# Designing a minibinder against a Dabb family protein

The target, a Dabb family protein from an Acidimicrobiia bacterium (possibly one domain of it): MIRHVVMFKFRDDADEAQRQAVHDAVATMPEATGVTEAYAIGPDLGLAEGNFDFAVVGDFADQEAYLTYRDHPEHKRIVFDIIRPAITDRAAIQFEIP

The starting minibinder, 79 residues long: SEIAYRLLKELFKKLGITDYTPFFEAKAKIKGIEDEEEQKKAFKKFFIEEYPKAKEYEDLLREVLKHGSMKEIFGFFED

Computed backbone of the complex, before any changes:
């Protein structure tokens, strides 16, 4: 199984409506793609200085399932239209889990 | 580059494009072209074939391709 982890930092001028639009768009990915085994997203809790602002954690049966998610037309659309204009920084990793 | 992203966003807005699938069909057609300038010329040709209305904004498309590599431009759609 593949675990995909992504974290974002929002732009300082991204208001609550824009941040909610990012949340809502990412939340559509399980149903739109049909390849997620598990999917958890949400804003940082603010418990430490220097944290990123938002996280996406997705589990996929194998590498093919992850690539289907990554290359999905709806995923490309939300990245280009919604996520990219709202963020300054991004970090991501994919790793194997049992 | 941020300039290439903003120009590409403007191009899509002018064309009324919200489905980026034909953009990636044109990407597939430049597979195997190694020279960056030949990639850009071929991509421009194939993109206009996928979106004939893009011919009306060929100067804007040329400006997009001037300000970024093909790798960088396709990277705008990756998280």
């Amino acid at each position: 199984m593949i675990r995909h982890v992504v974290m974002f930092k929002f732009r300082d001028d991204a208001d609550e409506a824009q941040r909610q639009a990012v949340h809502d768009a990412v939340a559509t990915m399980p149903e739109a793609t049909g390849v997620t085994e598990a999917y958890a997203i949400g804003p940082d809790l603010g418990l430490a200085e220097g944290n990123f602002d938002f996280a996406v954690v997705g589990d996929f049966a194998d590498q093919e399932a992850y690539l289907t998610y990554r290359d999905h037309p709806e995923h490309k659309r939300i990245v280009f239209d919604i996520i990219r204009p709202a963020i300054t920084d991004r970090a991501a990793i994919q790793f194997e889990i049992p | 580059s941020e300039i290439a992203y903003r120009l590409l966003k403007e191009l899509f807005k002018k064309l009324g494009i919200t489905d980026y699938t034909p953009f990636f069909e044109a990407k597939a057609k430049i597979k195997g072209i190694e020279d960056e300038e030949e990639q850009k010329k071929a991509f421009k040709k194939f993109f206009i074939e996928e979106y004939p209305k893009a011919k009306e904004y060929e100067d804007l498309l040329r400006e997009v391709l001037k300000h970024g590599s093909m790798k960088e431009i396709f990277g705008f759609f990756e998280d």

The site lay mainly on a helical stretch of the target from His75 to Arg84, with strand residue Arg90 and loop residue Arg11 nearby. Binder Tyr5, Leu8, Lys9 and Phe12 in helix 1, Tyr20 in helix 2, and Phe76 and Phe77 in helix 5 all touched target Phe80. Binder Phe24 lay against target Lys76, and the binder's terminal Asp79 reached target His75 and Arg90.

Every structure and binding effect described here was predicted by computation, not measured. Each candidate was made from, and compared with, the current lead, initially the starting design. All mutations were in the binder.

## The binder's contacts along the target helix

The first candidate carried p.Lys9Glu and p.Phe24Met and was disfavored by the calculation. Binder Glu9 still touched target Phe80, and Met24 still touched target Lys76. Binder Glu2 even gained a salt bridge to target Arg11, while Phe77 traded its packing against target Lys76 for a backbone hydrogen bond. These contacts offered no clear explanation, and the starting design remained the current lead.

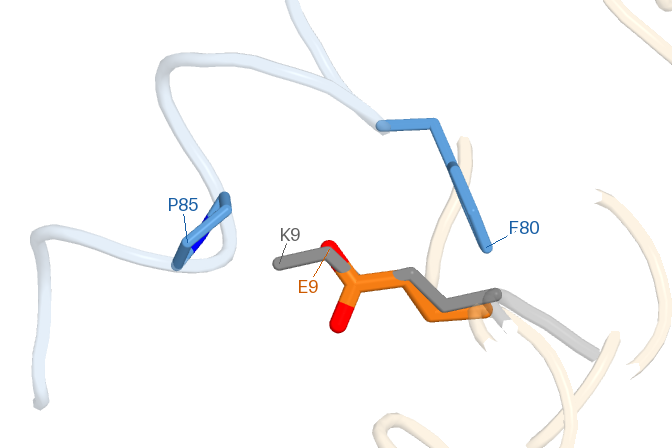
The p.Lys9Glu mutation beside target Phe80 and Pro85, with the old side chain gray, the new one orange and target residues blue. Throughout, dashed lines are the polar contacts of just the one model drawn; only those that persist from model to model count as bonds in the text.

The pair p.Glu2Leu and p.Phe77Arg was strongly disfavored, and the binder could no longer be placed reliably. Binder Glu2 had only grazed target Arg84, whereas Phe77 had rested on target Lys76 and Phe80. An arginine there would bring positive charge close to the lysine, a plausible cost, though the two mutations were not separated.

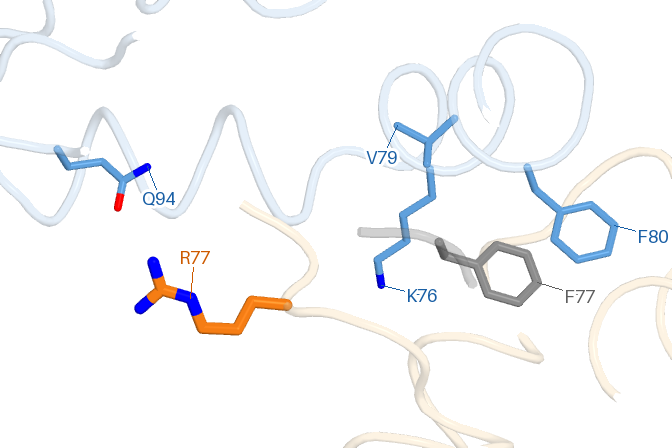
The p.Phe77Arg mutation, overlaid on the earlier pose, near target Lys76, Val79 and Phe80.

Combining p.Phe12Met with p.Tyr20Phe drew a strongly unfavorable prediction, with no dependable binding arrangement. Binder Phe12 had contacted target Phe80, and Tyr20 had spanned target Arg77, Phe80 and Asp81, hydrogen-bonding to the aspartate. Though conservative in appearance, the pair removed both an aromatic ring and the hydroxyl needed for that bond.

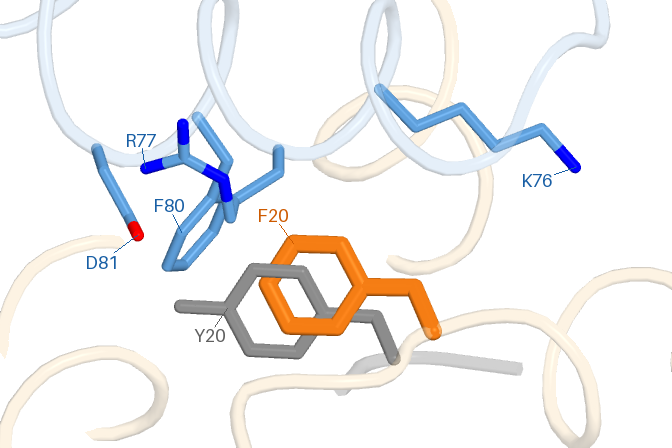
The p.Tyr20Phe mutation, overlaid on the earlier pose, with target Lys76, Arg77, Phe80 and Asp81.

The calculation strongly disfavored p.Phe24Val with p.Phe77Leu and left the binder's position uncertain. Both binder rings had touched target Lys76, and Phe77 had also met target Phe80. The replacements were still hydrophobic but smaller, so they may have covered too little of that surface.

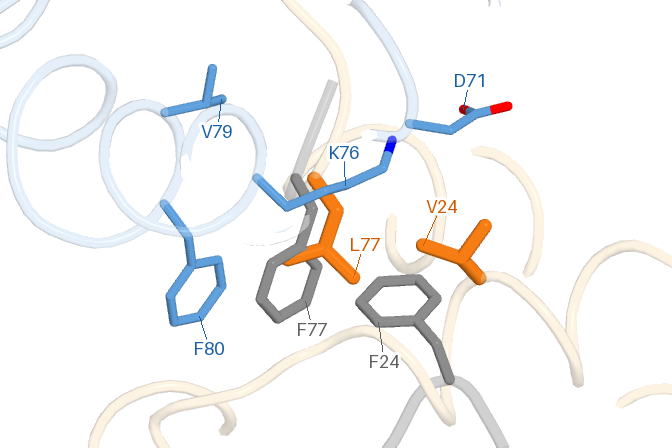
The p.Phe77Leu and p.Phe24Val mutations near target Asp71, Lys76, Val79 and Phe80.

A candidate with p.Leu8Tyr and p.Lys9Ile was also heavily disfavored and yielded no trustworthy complex. Both original binder side chains had lain against target Phe80. A bulky ring beside a β-branched residue might have fitted poorly into that crowded part of helix 1.

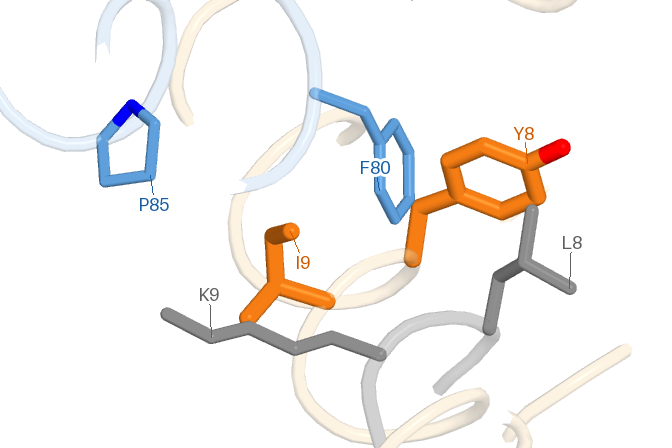
The p.Lys9Ile and p.Leu8Tyr mutations beside target Phe80 and Pro85.

Next came p.Phe24Tyr and p.Asp79Tyr, which the calculation strongly disfavored. No reliable placement emerged. Binder Phe24, the neighbor of target Lys76, gained only a hydroxyl. The larger chemical change was at binder Asp79, where a small acid that hydrogen-bonded to target His75 became a large ring, possibly too large for the space.

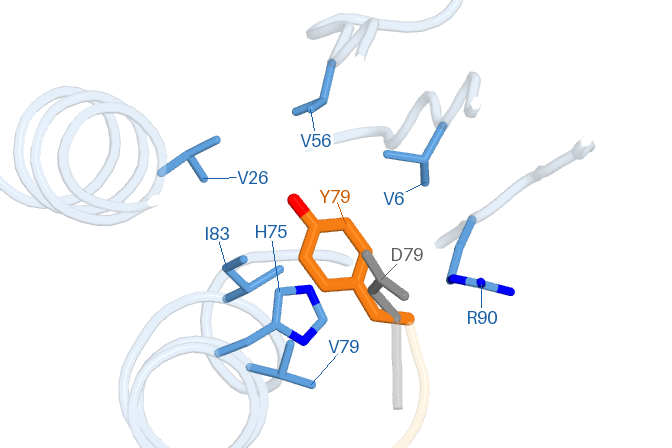
The p.Asp79Tyr mutation among target Val6, His75, Val79, Ile83 and Arg90.

With p.Tyr20His and p.Phe77His, the candidate was disfavored. Binder His77 kept the contacts with target Lys76 and Phe80, and His20 still touched target Arg77 and Phe80, but it no longer reached Asp81. Binder Asp79 also lost its packing against target His75 and its backbone bond to Arg90, while Phe24 picked up target Pro73. The smaller, more polar rings apparently preserved the arrangement but supported it less well.

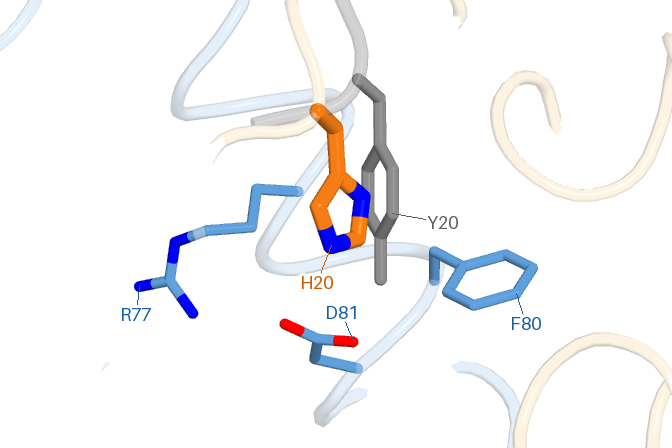
The p.Tyr20His mutation with target Arg77, Phe80 and Asp81.

## Around target Phe80 and its neighbors

Introducing p.Tyr5Glu and p.Leu8Ala left the design strongly disfavored, without a credible docked position. Binder Tyr5 had hydrogen-bonded to the backbone of target Phe80 while lying against Phe80 and Arg84, and Leu8 had also touched Phe80. An acid and a methyl group presumably offered that ring too little nonpolar surface.

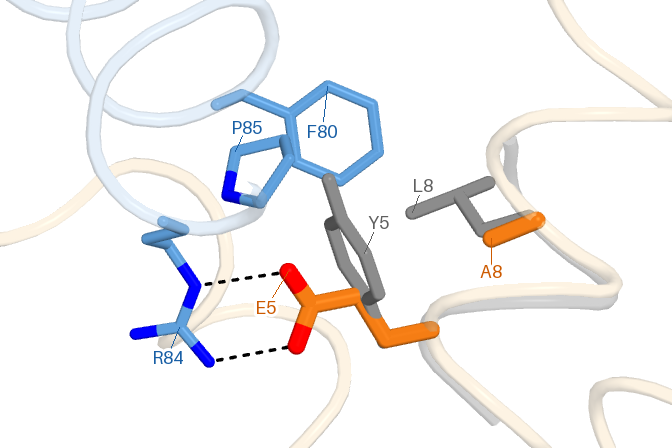
The p.Tyr5Glu and p.Leu8Ala mutations near target Phe80, Arg84 and Pro85.

The mutations p.Tyr5Phe and p.Tyr20Arg were disfavored by the calculation, and the placement was again uncertain. Phenylalanine kept the ring at binder position 5 but lacked the hydroxyl to bond with the backbone of target Phe80. Binder Arg20 could in principle have paired with target Asp81, but it also put positive charge near target Arg77. Either mutation might have been responsible.

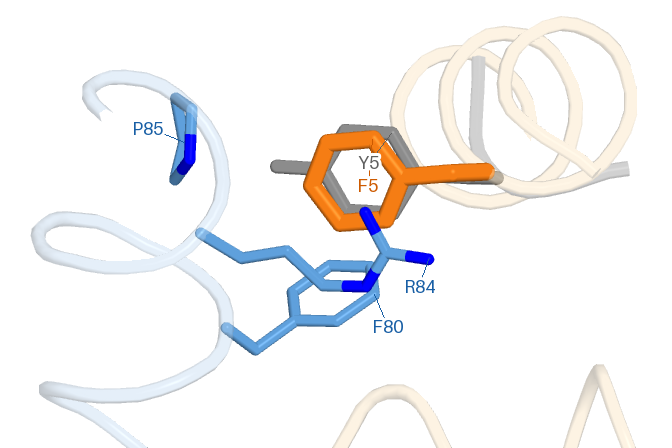
The p.Tyr5Phe mutation beside target Phe80, Arg84 and Pro85.

The calculation was essentially indifferent to p.Glu2Asp with p.Phe24Tyr, so the current lead stayed. Binder Asp2 brushed target Arg11 instead of Arg84, and Tyr24 kept the contact with target Lys76. Gains elsewhere, including a hydrogen bond from binder Lys9 to the backbone of target Asp81, came with lost packing at binder Phe77 and Asp79. Since Tyr24 was tolerated here, p.Asp79Tyr became the likelier source of the earlier penalty.

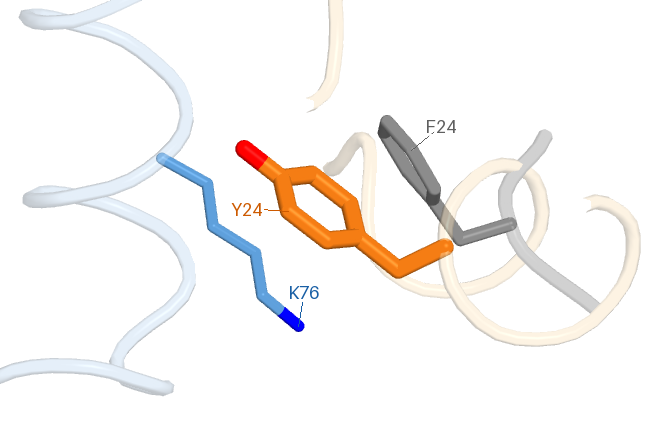
The p.Phe24Tyr mutation at target Lys76, with the old binder overlaid on the new pose.

A candidate bearing p.Tyr20Val and p.Phe76Ile was sharply disfavored and could not be positioned with confidence. Valine was probably too short to replace binder Tyr20 across target Arg77, Phe80 and Asp81, and it had no hydrogen-bonding side chain. Isoleucine meanwhile put a branched shape where binder Phe76 had met target Phe80 and Arg84.

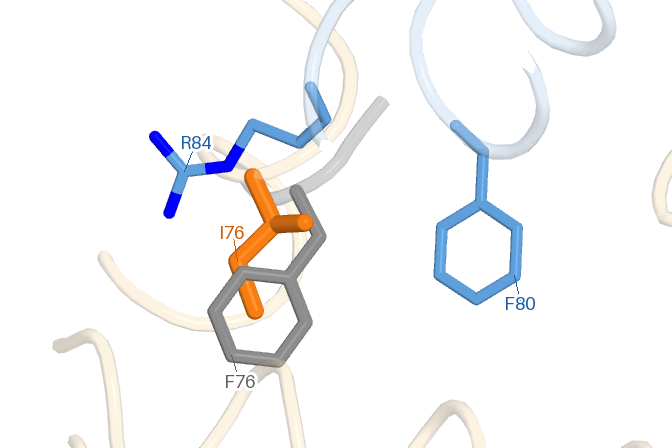
The p.Phe76Ile mutation near target Phe80 and Arg84.

When p.Glu72Asp accompanied p.Phe76Met, the calculation disfavored the result and gave no secure arrangement. Binder Glu72 had made no persistent contact with the target, while Phe76 had touched target Phe80 and Arg84. Aspartate generally suits helices less well than glutamate, so the cost could have arisen within helix 5 as well as at the interface.

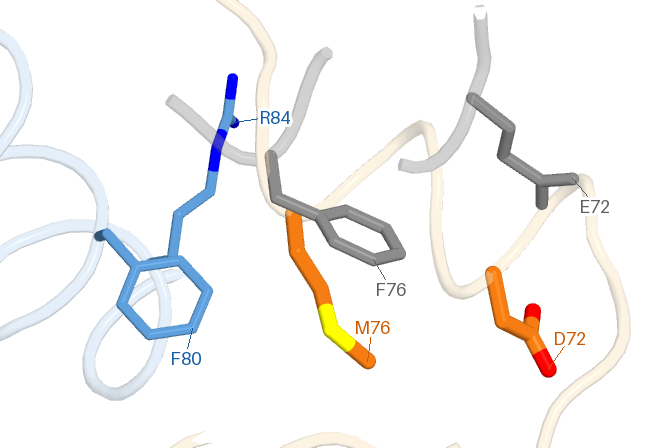
The p.Phe76Met and p.Glu72Asp mutations, shown with target Phe80 and Arg84.

## The two ends of the binder

The candidate with p.Glu2Arg and p.Asp79Ile was strongly favored by the calculation and became the current lead, carrying both mutations forward. Binder Ile79 gave up the aspartate's hydrogen bonds to target His75 and Arg90 and instead nestled against target Val79, Ile83 and Arg90. That partly nonpolar patch plausibly suited a compact hydrophobic side chain better than an acid or a bulky tyrosine.

Binder Arg2 hydrogen-bonded to the backbone of target Arg84, despite approaching the like-charged target Arg11. The backbone of binder Glu78 also gained a bond to target Arg84, while Phe76 lost contact with it. Neither mutation was tested alone, so the credit belonged to the pair.

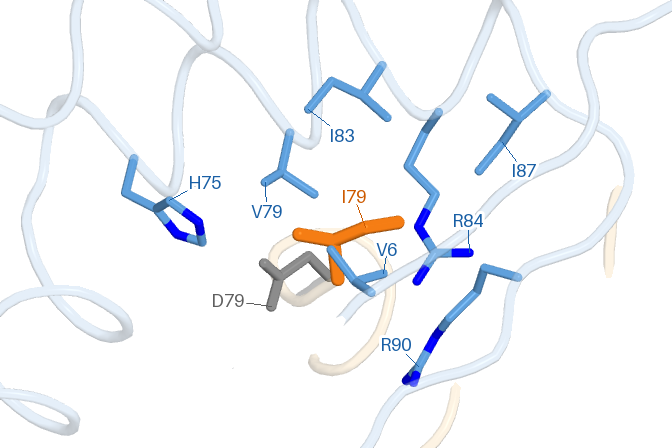
The p.Asp79Ile mutation among target Val6, His75, Val79, Ile83, Ile87 and Arg90.

Against this new lead, p.Gly75Ala with p.Glu78Asp was strongly disfavored. Binder Gly75 and Glu78 had each made a backbone hydrogen bond to target Arg84, and both bonds disappeared. Binder Asp78 formed a salt bridge with target Lys76 and no longer sat near the like-charged target Asp71. That improved charge pairing apparently could not make up for the lost backbone anchoring.

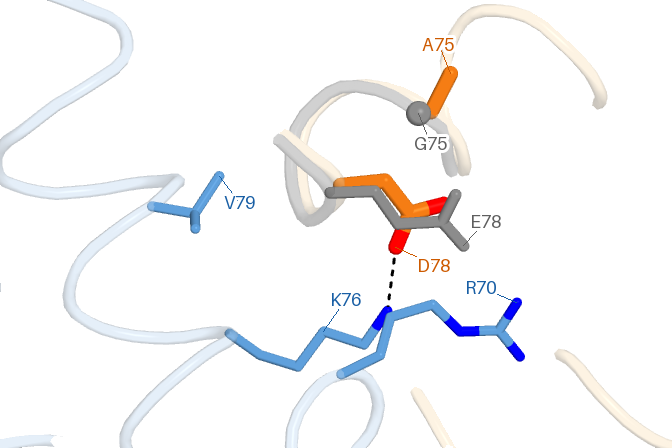
The p.Glu78Asp and p.Gly75Ala mutations near target Arg70, Lys76 and Val79.

The calculation also weighed heavily against p.Lys9Arg with p.Gly75Ala. Binder Arg9 kept its contact with target Phe80, bonded to its backbone and reached target Pro85, while Ala75 retained the backbone bond to target Arg84. Binder Lys27 approached the like-charged target Lys76, but the contacts hardly explained so large a penalty. The recurrence of p.Gly75Ala suggested, without proving, that glycine mattered near the end of helix 5.

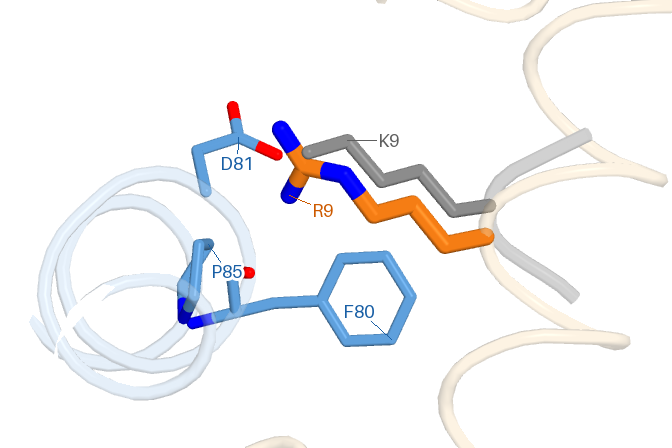
The p.Lys9Arg mutation with target Phe80, Asp81 and Pro85.

A candidate combining p.Arg2Met and p.Glu78Met was disfavored. Binder Met78 kept the backbone bond to target Arg84 and lay against target Arg70, while Met2 made no lasting contact. Removing like-charge pairings at both positions was thus not enough, perhaps because the bond from binder Arg2 to the backbone of target Arg84 went too.

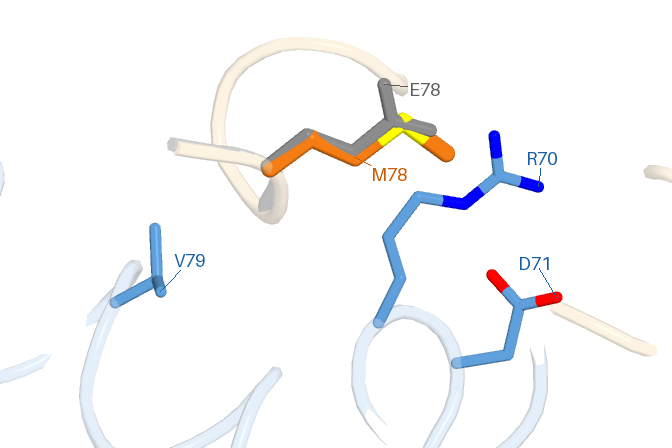
The p.Glu78Met mutation beside target Arg70, Asp71 and Val79.

## The surface spanning target Lys76 and Phe80

Together, p.Phe24Ser and p.Phe76Met were favored by the calculation, and this candidate became the current lead. Binder Ser24 replaced the ring's packing against target Lys76 with a hydrogen bond and also touched target Asp71. Binder Tyr20 gained contact with target Lys76, Thr21 with target Pro73, and Arg2 with target Arg11. A small polar residue may have let helix 2 settle closer to this charged edge.

Binder Met76 preserved the contact with target Phe80. The same mutation had appeared in a disfavored candidate with a different partner and background, so its own contribution remained unclear.

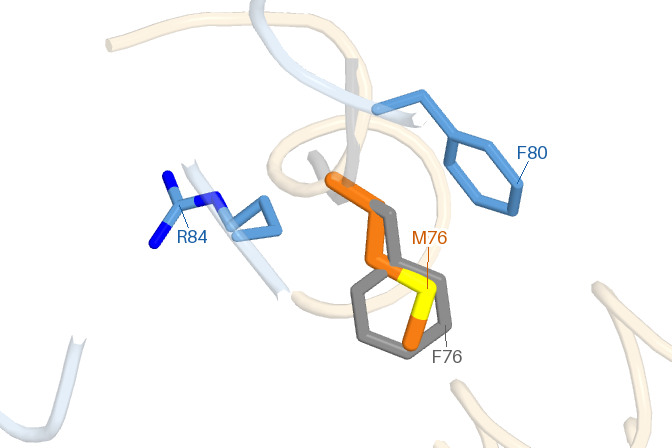
The p.Phe76Met mutation with target Phe80 and Arg84.

Adding p.Leu8Ile and p.Phe77Gly was strongly disfavored and left no reliable model of the complex. Glycine removed the whole binder side chain that had bridged target Lys76 and Phe80, and it may also have loosened helix 5. Isoleucine moved the branch point of another binder residue facing target Phe80.

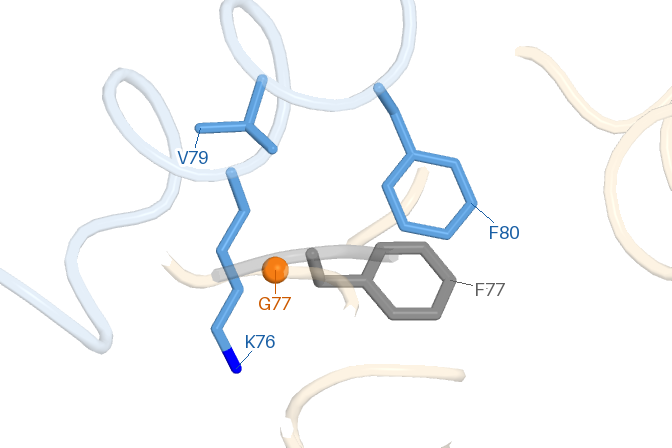
The p.Phe77Gly mutation near target Lys76, Val79 and Phe80.

For p.Phe77Gln with p.Glu78Asp, the calculation was strongly unfavorable. Binder Gln77 still touched target Lys76 and Phe80, but a polar amide was probably a poor substitute for the ring. The shorter binder Asp78 kept its backbone bond to target Arg84 but no longer reached target Arg70. In helix 2, binder Tyr20, Thr21 and Ser24 lost their recently gained contacts with target Lys76, Pro73 and Asp71, respectively.

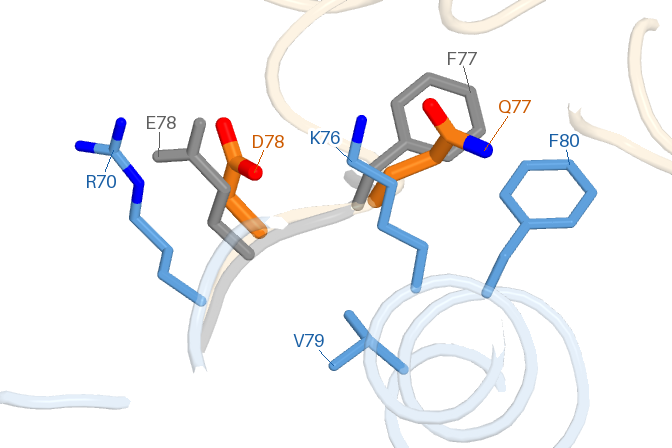
The p.Phe77Gln and p.Glu78Asp mutations with target Arg70, Lys76, Val79 and Phe80.

## The interface as a whole

The best design carried p.Glu2Arg, p.Phe24Ser, p.Phe76Met and p.Asp79Ile. The calculation favored it strongly over the start and modelled its interface with confidence.

Its sequence: SRIAYRLLKELFKKLGITDYTPFSEAKAKIKGIEDEEEQKKAFKKFFIEEYPKAKEYEDLLREVLKHGSMKEIFGMFEI

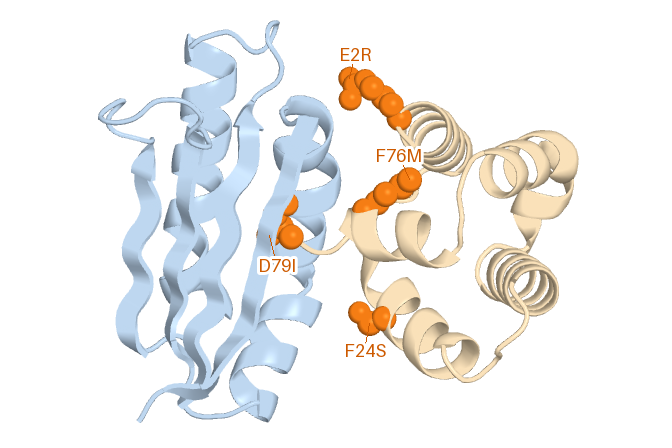
The final complex, with the target pale blue, the binder pale orange and side chains that differ from the start as orange spheres.

The predictions favored a binder that enclosed target Phe80 with Tyr5, Leu8, Lys9, Phe12, Tyr20, Met76 and Phe77. The two tyrosines combined ring packing with hydrogen bonds, Tyr5 to the backbone of target Phe80 and Tyr20 to target Asp81. Every candidate that replaced either tyrosine, Leu8 or Phe77 was disfavored. Because mutations always came in pairs, these patterns remained inferences about individual positions.

At the edges, the favored combinations placed a compact hydrophobic residue at binder position 79, against target Val79 and Ile83, and a small hydrogen-bonding residue at position 24, beside target Lys76. They included Arg2 near target Arg11 and kept binder Gly75 and Glu78, whose backbones held target Arg84. The predictions argued against thinning the nonpolar cover on target Phe80, putting a large ring at binder position 79, replacing Gly75 with alanine or shortening Glu78. A new salt bridge or the removal of a like-charge pairing did not guarantee better predicted binding.